Changing a nanobody against a fungal UBC domain protein

The target is a UBC core domain-containing protein from Mycosphaerellaceae, possibly just one domain of it: MAQQRLTKELHDIESNPPKGISAAVMDEDVFEWLAKIEGAPGGQNYDLSLHMPKDYPSSPPKIGLVTKVKHSKVDANGAIDLEVLTKEGWRQSGTVRDVLEEIRDMLRG

The starting nanobody, numbered sequentially along its chain, is the first baseline: EVQLVESGGGVVQPGGSLRLSCVASRITISGKSMAWYRQTPGNQRDWLATIFGNGNEMYADSVKGRFTVSRDNAKNTVYLQMNSLRPEDTALYYCRDVRYNYWGQGTLVTVSS

Predicted starting complex, target first:
Amino acid sequence: MAQQRLTKELHDIESNPPKGISAAVMDEDVFEWLAKIEGAPGGQNYDLSLHMPKDYPSSPPKIGLVTKVKHSKVDANGAIDLEVLTKEGWRQSGTVRDVLEEIRDMLRG
Amino acid sequence: EVQLVESGGGVVQPGGSLRLSCVASRITISGKSMAWYRQTPGNQRDWLATIFGNGNEMYADSVKGRFTVSRDNAKNTVYLQMNSLRPEDTALYYCRDVRYNYWGQGTLVTVSS
Repeated sequence: MAQQRLTKELHDIESNPPKGISAAVMDEDVFEWLAKIEGAPGGQNYDLSLHMPKDYPSSPPKIGLVTKVKHSKVDANGAIDLEVLTKEGWRQSGTVRDVLEEIRDMLRG
Repeated sequence: EVQLVESGGGVVQPGGSLRLSCVASRITISGKSMAWYRQTPGNQRDWLATIFGNGNEMYADSVKGRFTVSRDNAKNTVYLQMNSLRPEDTALYYCRDVRYNYWGQGTLVTVSS
């Protein structure tokens, strides 16, 4: 069940947060999250919005940067060009934690 | 049994400041993400700010630069410092542990001349 899976994933992130990553639901809806990724030391921090599909984890999370950035993998609307976020590259064994870590590494990169 | 009690609301002139408090009981807020919301009659609650368990903060565009969320884990309390208040900030203000669907009575803020 998407809701139970997302609730467990959120709890895991809060209990054992990935380095430089914070995540929480935005409101009462476990399918809408906010996240903040810390950049390199002394660098910029990044705000993200996440929309989880109702069939999660069958489909990837939709994740966009709210913070405006100039980056070859990020478009003007905040859309992120990573294979893991596409239907073709997403696997049901993937997690929001893994995706957030990949985005962090991309931004630090 | 879990209680979140908001306080610090009142009547203030435009341009003024207020500091809201949210005291939690029967849960420990340390390491937890807490958020502030507001509501006007007949409308949905609007998210304003989140303070994450690690202390990171995030704000809605409508309050960014004017409001500051903070926490005092020893007092089991979350704060919302509201500066440069405007008449449109008039609302009932709530805090919440974002993992639980608990809503208290809220604290009323009225911004008027």

All structures and binding outcomes here are computer predictions, and none is a laboratory measurement.

What happens with S33→K in the binder's CDR1 and M58→Y in its CDR2?

Result: The candidate is predicted to bind much worse, and the baseline stays. Binder S33 lies lightly against target E14, A23 and A24, while M58 rests on target L34 and D47. The candidate has no reliable modelled pose. Both replacements are bulkier, so crowding is plausible, but neither can be singled out.

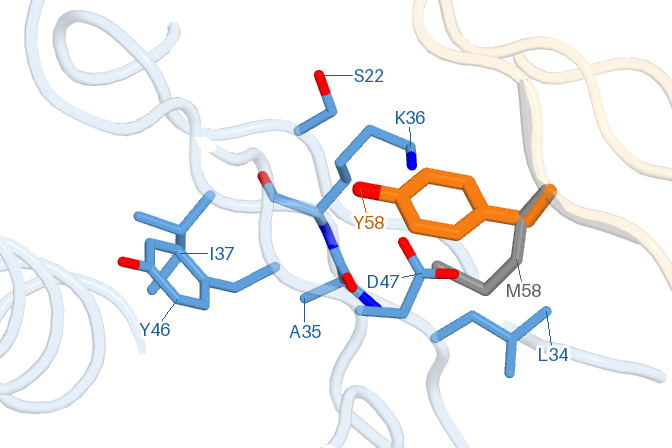
M58→Y is laid onto the baseline's pose near target L34, K36 and D47, with the old side chain gray, the new one orange and target residues blue. Throughout, dashed lines are the polar contacts of just the one model drawn; some don't hold up in repeat predictions, and the text doesn't count them.

What does S33→A in CDR1 do on its own?

Result: Predicted binding is better, and A33 enters the baseline. Where serine grazes target E14, A23 and A24, alanine grazes only A24. Elsewhere, binder R96 gains contact with target D27. Removing a hydroxyl that has no hydrogen-bond partner on the target may help, though the contacts say little about why.

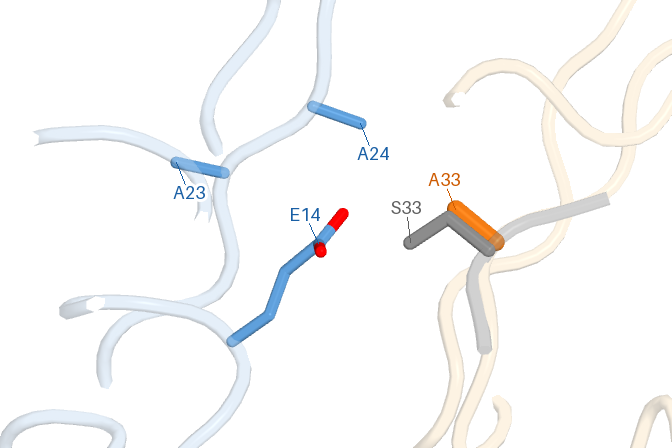
S33→A is shown with target E14, A23 and A24.

How do V98→T and R99→L, both in CDR3, fare together?

Result: This pair is predicted to bind better, and both changes are kept. Binder T98 sits against target V25, as valine does. At 99, arginine's contact with target E14 gives way to leucine's with T7, L10 and H11. Binder A33 gains a backbone hydrogen bond to E14, while Y37 and R96 lose some contact with target D27. Leucine may suit the nonpolar parts of the target helix, but its effect is not separated from threonine's.

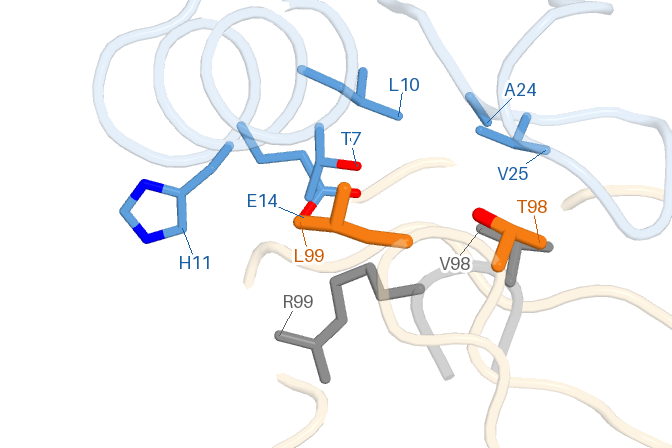
V98→T and R99→L are shown with target T7, L10, H11, E14 and V25.

What follows from F52→I in CDR2?

Result: The model predicts far worse binding, so F52 stays. Its ring lies across target S22, A23 and A24, and with isoleucine no dependable pose emerges. Both residues are hydrophobic, which suggests that shape matters: a broad, flat ring can cover this strand of small residues in a way a branched chain may not.

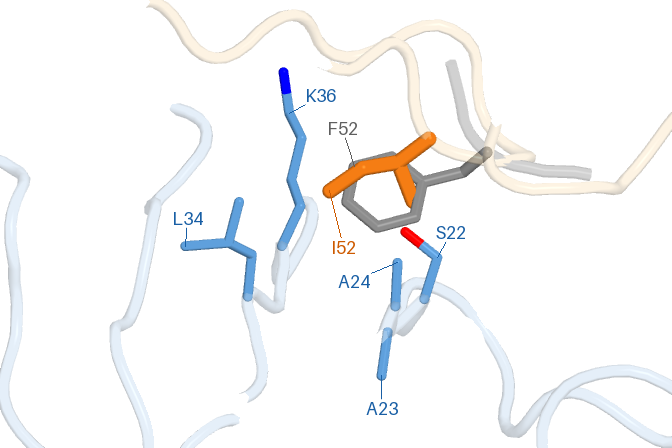
F52→I is shown with target S22, A23 and A24.

What about E57→T, also in CDR2?

Result: Predicted binding is essentially unchanged, and the baseline keeps E57. Either residue hydrogen-bonds to target K36 through the binder's backbone. That bond needs no particular side chain, which probably explains why losing the negative charge matters so little.

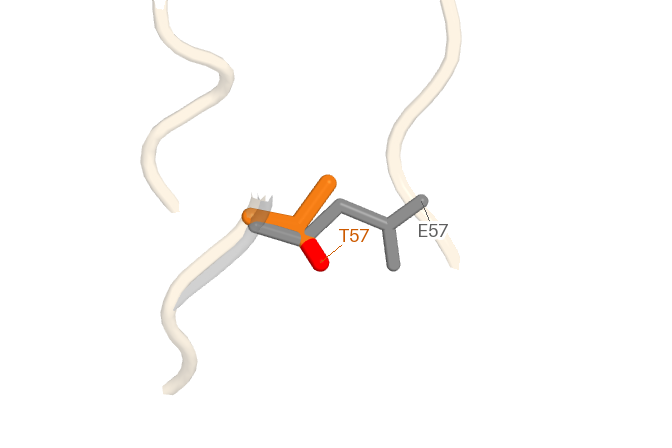
E57→T is shown with no target residue close enough to be drawn.

What is the effect of T98→K in CDR3?

Result: The candidate is expected to bind much worse and is dropped. Binder T98 nestles against target V25, whereas the lysine version cannot be placed with confidence. Compact valine and threonine both fit here, so a long, charged chain may be hard to accommodate beside that nonpolar target residue.

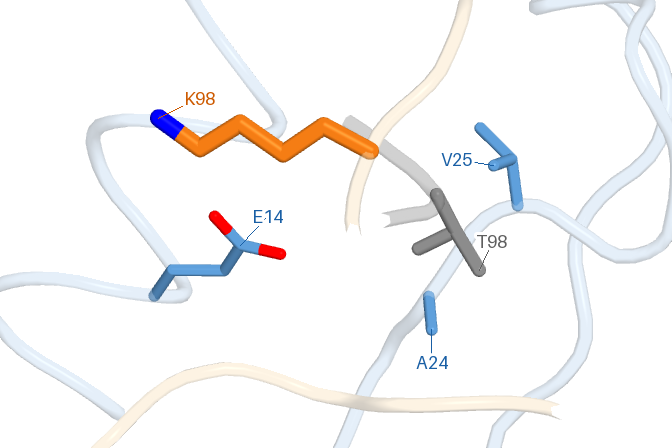
T98→K is shown with target E14, A24 and V25.

What happens when N56→L in CDR2 joins L99→I and Y100→D in CDR3?

Result: Together they are predicted to bind worse, leaving the baseline as it is. Binder N56 hydrogen-bonds to target S22 and E38; leucine cannot, and simply leans on K36 and E38. Binder I99 keeps target L10 and H11 but trades T7 for E14, and position 100 only brushes H11 either way. Binder F52 gains contact with target K36, while T98 loses V25. The missing hydrogen bonds may contribute, but any of the changes could be responsible.

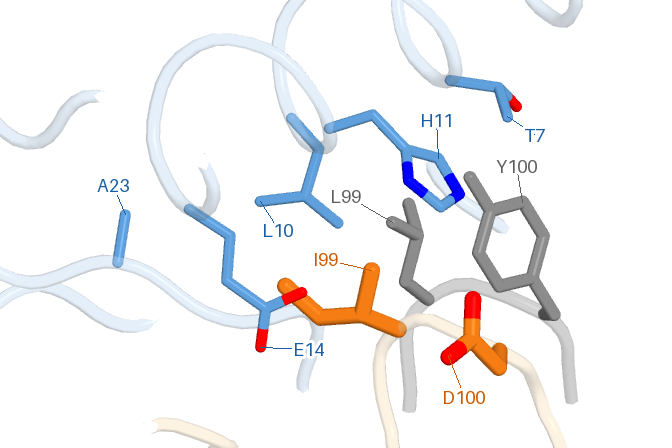
L99→I and Y100→D are shown with target T7, L10, H11 and E14.

How does M58→L in CDR2 work alongside L99→Y in CDR3?

Result: Binding is predicted to be far worse, and neither change is kept. In the baseline, binder M58 lies along target L34, A35, K36 and D47, and L99 meets T7, L10 and H11. The candidate yields no trustworthy pose. Branched leucine may fit less well than flexible methionine, or tyrosine may crowd the helix.

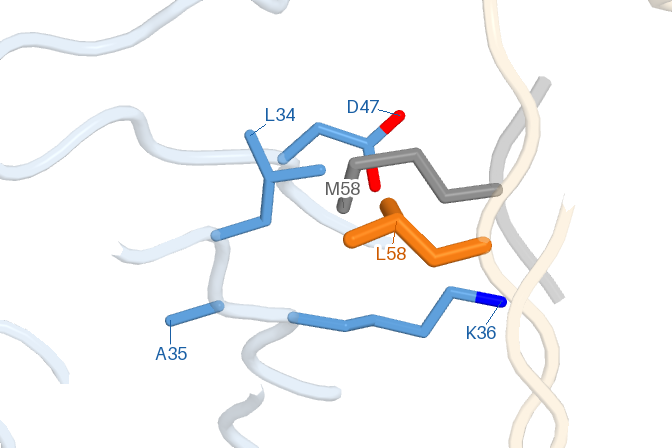
M58→L is shown with target L34, A35, K36 and D47.

What does N101→R in CDR3 do?

Result: It is predicted to bind worse, so N101 remains. Asparagine just reaches target E28, and arginine makes only glancing contact with Q3 and E28. Binder R96 gains a salt bridge to E28 but loses its hydrogen bond to the target's D27 backbone. Binder A33 also loses its bond to target E14, and L99 leaves T7. The new charge pairing apparently does not repay these losses.

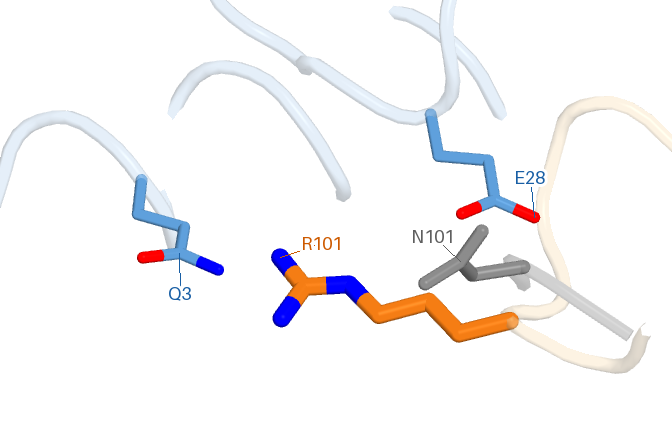
N101→R is shown with target Q3 and E28.

What comes of G31→L in CDR1 with L99→I in CDR3?

Result: The prediction is much worse binding, and the baseline stands. Position 31 only skims target E14 with either residue, although binder K32 now rests against it. Binder I99 keeps target L10 and gains E14, but gives up T7 and H11. Poorer coverage of the helix or the loss of glycine's flexibility could be at fault. Isoleucine at 99 is never tested alone.

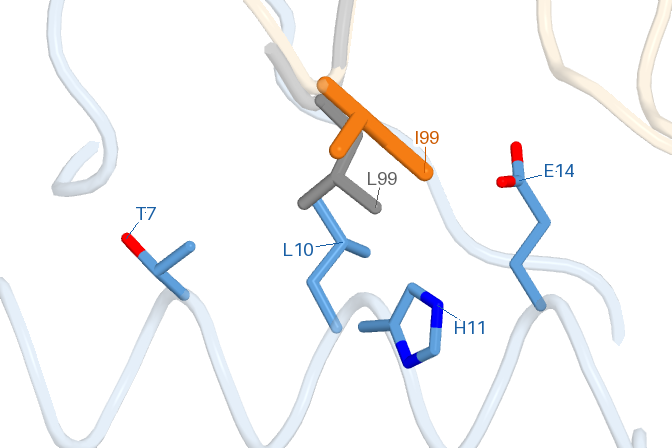
L99→I is shown with target T7, L10, H11 and E14.

How does A33→N in CDR1 combine with T50→V and E57→T in CDR2?

Result: The combination is predicted to bind better, and all three changes carry forward. Alanine bonds to target E14 only through its backbone, whereas binder N33 hydrogen-bonds to E14 and the A23 backbone and touches A24. Position 50 still grazes target A24 and L34, and 57 keeps its backbone bond to K36. Elsewhere, binder N56 loses its bond to target S22, T98 loses V25, and L99 swaps T7 for E14. Since E57→T is neutral alone, asparagine linking helix and strand is a plausible explanation, though V50 may contribute.

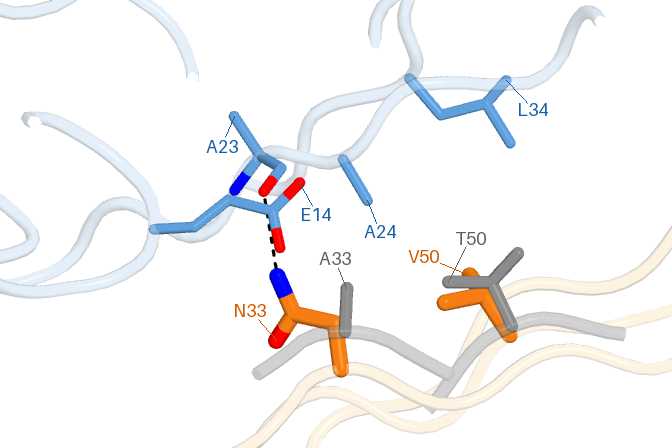
A33→N and T50→V are shown with target E14, A23, A24 and L34.

What happens with N54→L in CDR2 and Y100→F in CDR3?

Result: This candidate is predicted to bind far worse and is set aside. Binder N54 hydrogen-bonds to target S22 and E38, while leucine merely brushes S22. Either aromatic residue at 100 makes only faint contact with target H11. Losing the amide at 54 is the likelier cause, although the pair does not prove it.

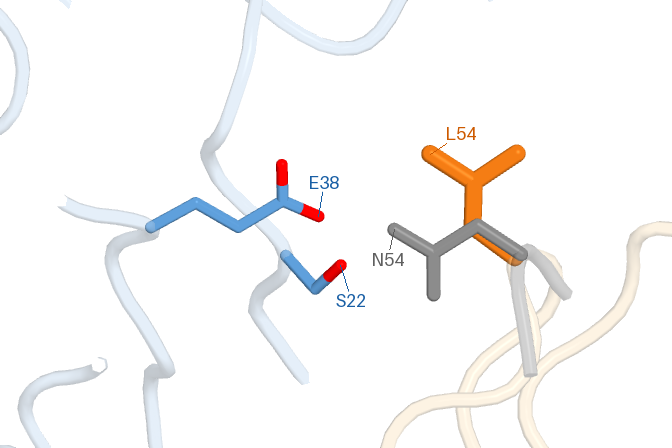
N54→L is shown with target S22 and E38.

What is the effect of R96→L in CDR3?

Result: Much worse binding is predicted, so R96 is retained. Arginine hydrogen-bonds to the target's D27 backbone, but leucine makes no lasting contact. Binder Y37 shifts its bond from the backbone of target M26 to that of D27, and binder R45 loses a salt bridge to target E28. Binder N56 regains its bond to target S22. Arginine's long, polar side chain seems to help hold the target's acidic loop against the nanobody.

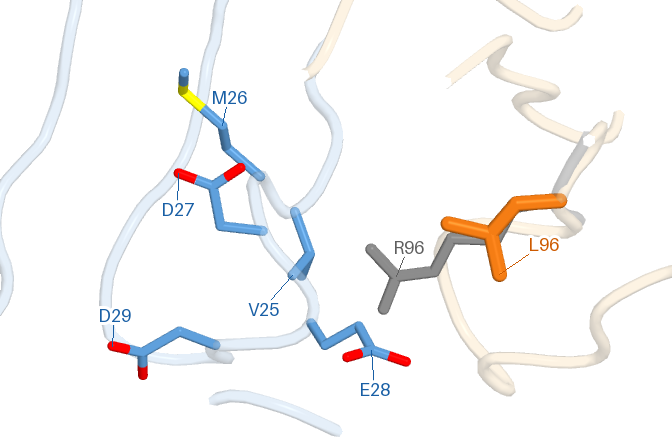
R96→L is shown with the target stretch from V25 to D29.

What about F52→N in CDR2 together with L99→P in CDR3?

Result: The pair is expected to bind far worse and goes no further. Binder F52 covers target S22, A23 and A24, and L99 meets L10, H11 and E14, but the candidate has no convincing pose. Asparagine gives up the ring, and proline constrains the loop's backbone, so either could disrupt the fit.

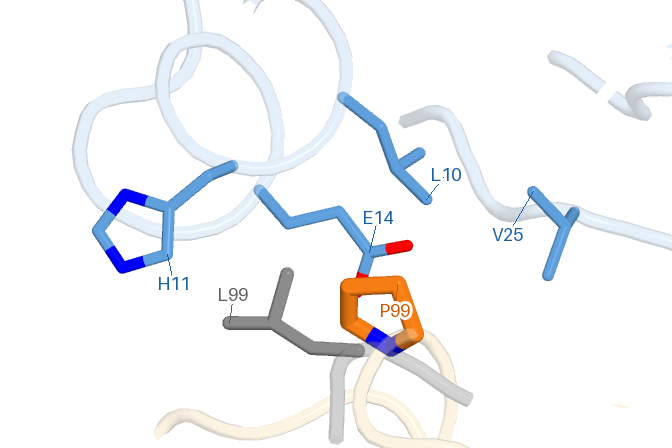
L99→P is laid onto the baseline's pose beside target L10, H11 and E14.

How do R96→K and L99→V, both in CDR3, fare?

Result: Predicted binding is much worse, and the baseline holds. Binder K96 only grazes target D27, without arginine's hydrogen bond. The shorter V99 keeps target L10 and H11 but loses E14, while binder N33 gains a backbone bond to E14. Positive charge alone may not be enough at 96, though valine could share the blame.

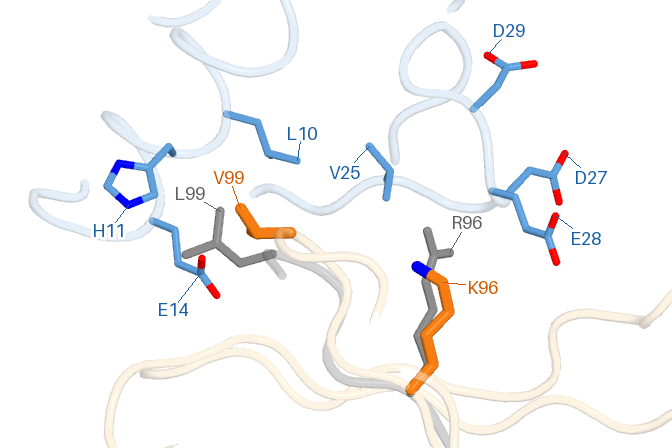
R96→K and L99→V are shown with target L10, H11, E14 and D27.

What follows from N33→L in CDR1 with R96→L in CDR3?

Result: These changes are predicted to bind far worse, and both are discarded. Leucine side chains cannot reproduce the hydrogen bonds from binder N33 to target E14 and A23, or from R96 to target D27, and no credible pose is found. R96→L is already very damaging alone, so the cost of L33 remains uncertain.

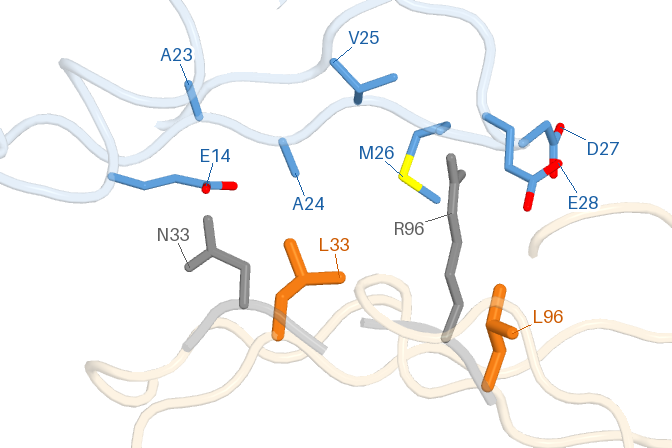
N33→L and R96→L are shown with target E14, A23, A24 and D27.

What happens with N56→S in CDR2 and Y100→N in CDR3?

Result: The candidate is predicted to bind better and becomes the baseline. Binder S56 stays against target K36 but lacks asparagine's hydrogen bond to E38. Binder Y100 skims target H11, whereas N100 has no consistent contact, and L99 loses target L10. These losses do not explain the improvement, and neither change can take sole credit.

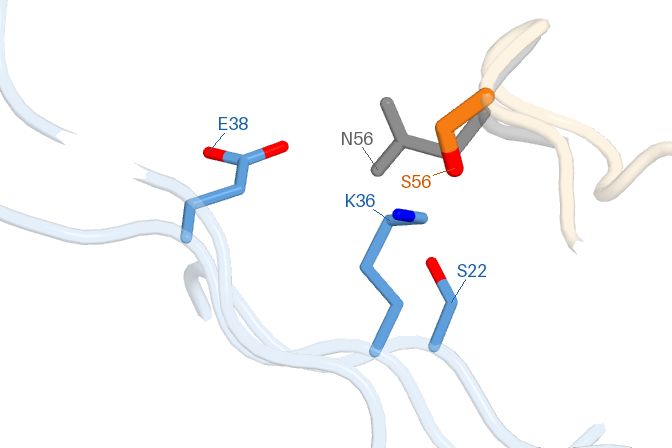
N56→S is shown with target S22, K36 and E38.

That candidate is the best overall, with a confidently modelled interface and far better predicted binding than the start. It carries S33→N, T50→V, N56→S, E57→T, V98→T, R99→L and Y100→N: EVQLVESGGGVVQPGGSLRLSCVASRITISGKNMAWYRQTPGNQRDWLAVIFGNGSTMYADSVKGRFTVSRDNAKNTVYLQMNSLRPEDTALYYCRDTLNNYWGQGTLVTVSS

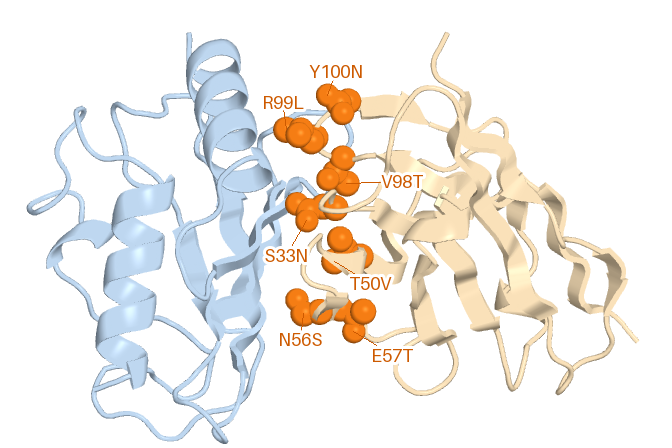
The final complex shows the target in pale blue and the binder in pale orange, with side chains that differ from the start as orange spheres.

Along the target's strands, the predictions favor an aromatic ring at binder 52 over S22 to A24, and an amide at 54 bonding to S22 and E38. Binder W47 and M58 provide nonpolar cover for target L34. At the target's acidic loop, they favor arginine at binder 96, bonding to the M26 and D27 backbone, supported by framework Y37 at M26 and by R45 and W103 at E28. At the helix, the favored design has binder N33 and compact T98 hydrogen-bonding to target E14, with leucine at 99 against H11 and E14.

Binder 57 accepts glutamate or threonine, while 56 and 100 can carry small polar residues. The single changes argue for avoiding isoleucine at 52, leucine at 96, lysine at 98 and arginine at 101. More tentatively, the combined changes warn against bulky residues at 33, a nonpolar residue at 54, and replacing M58 or L99.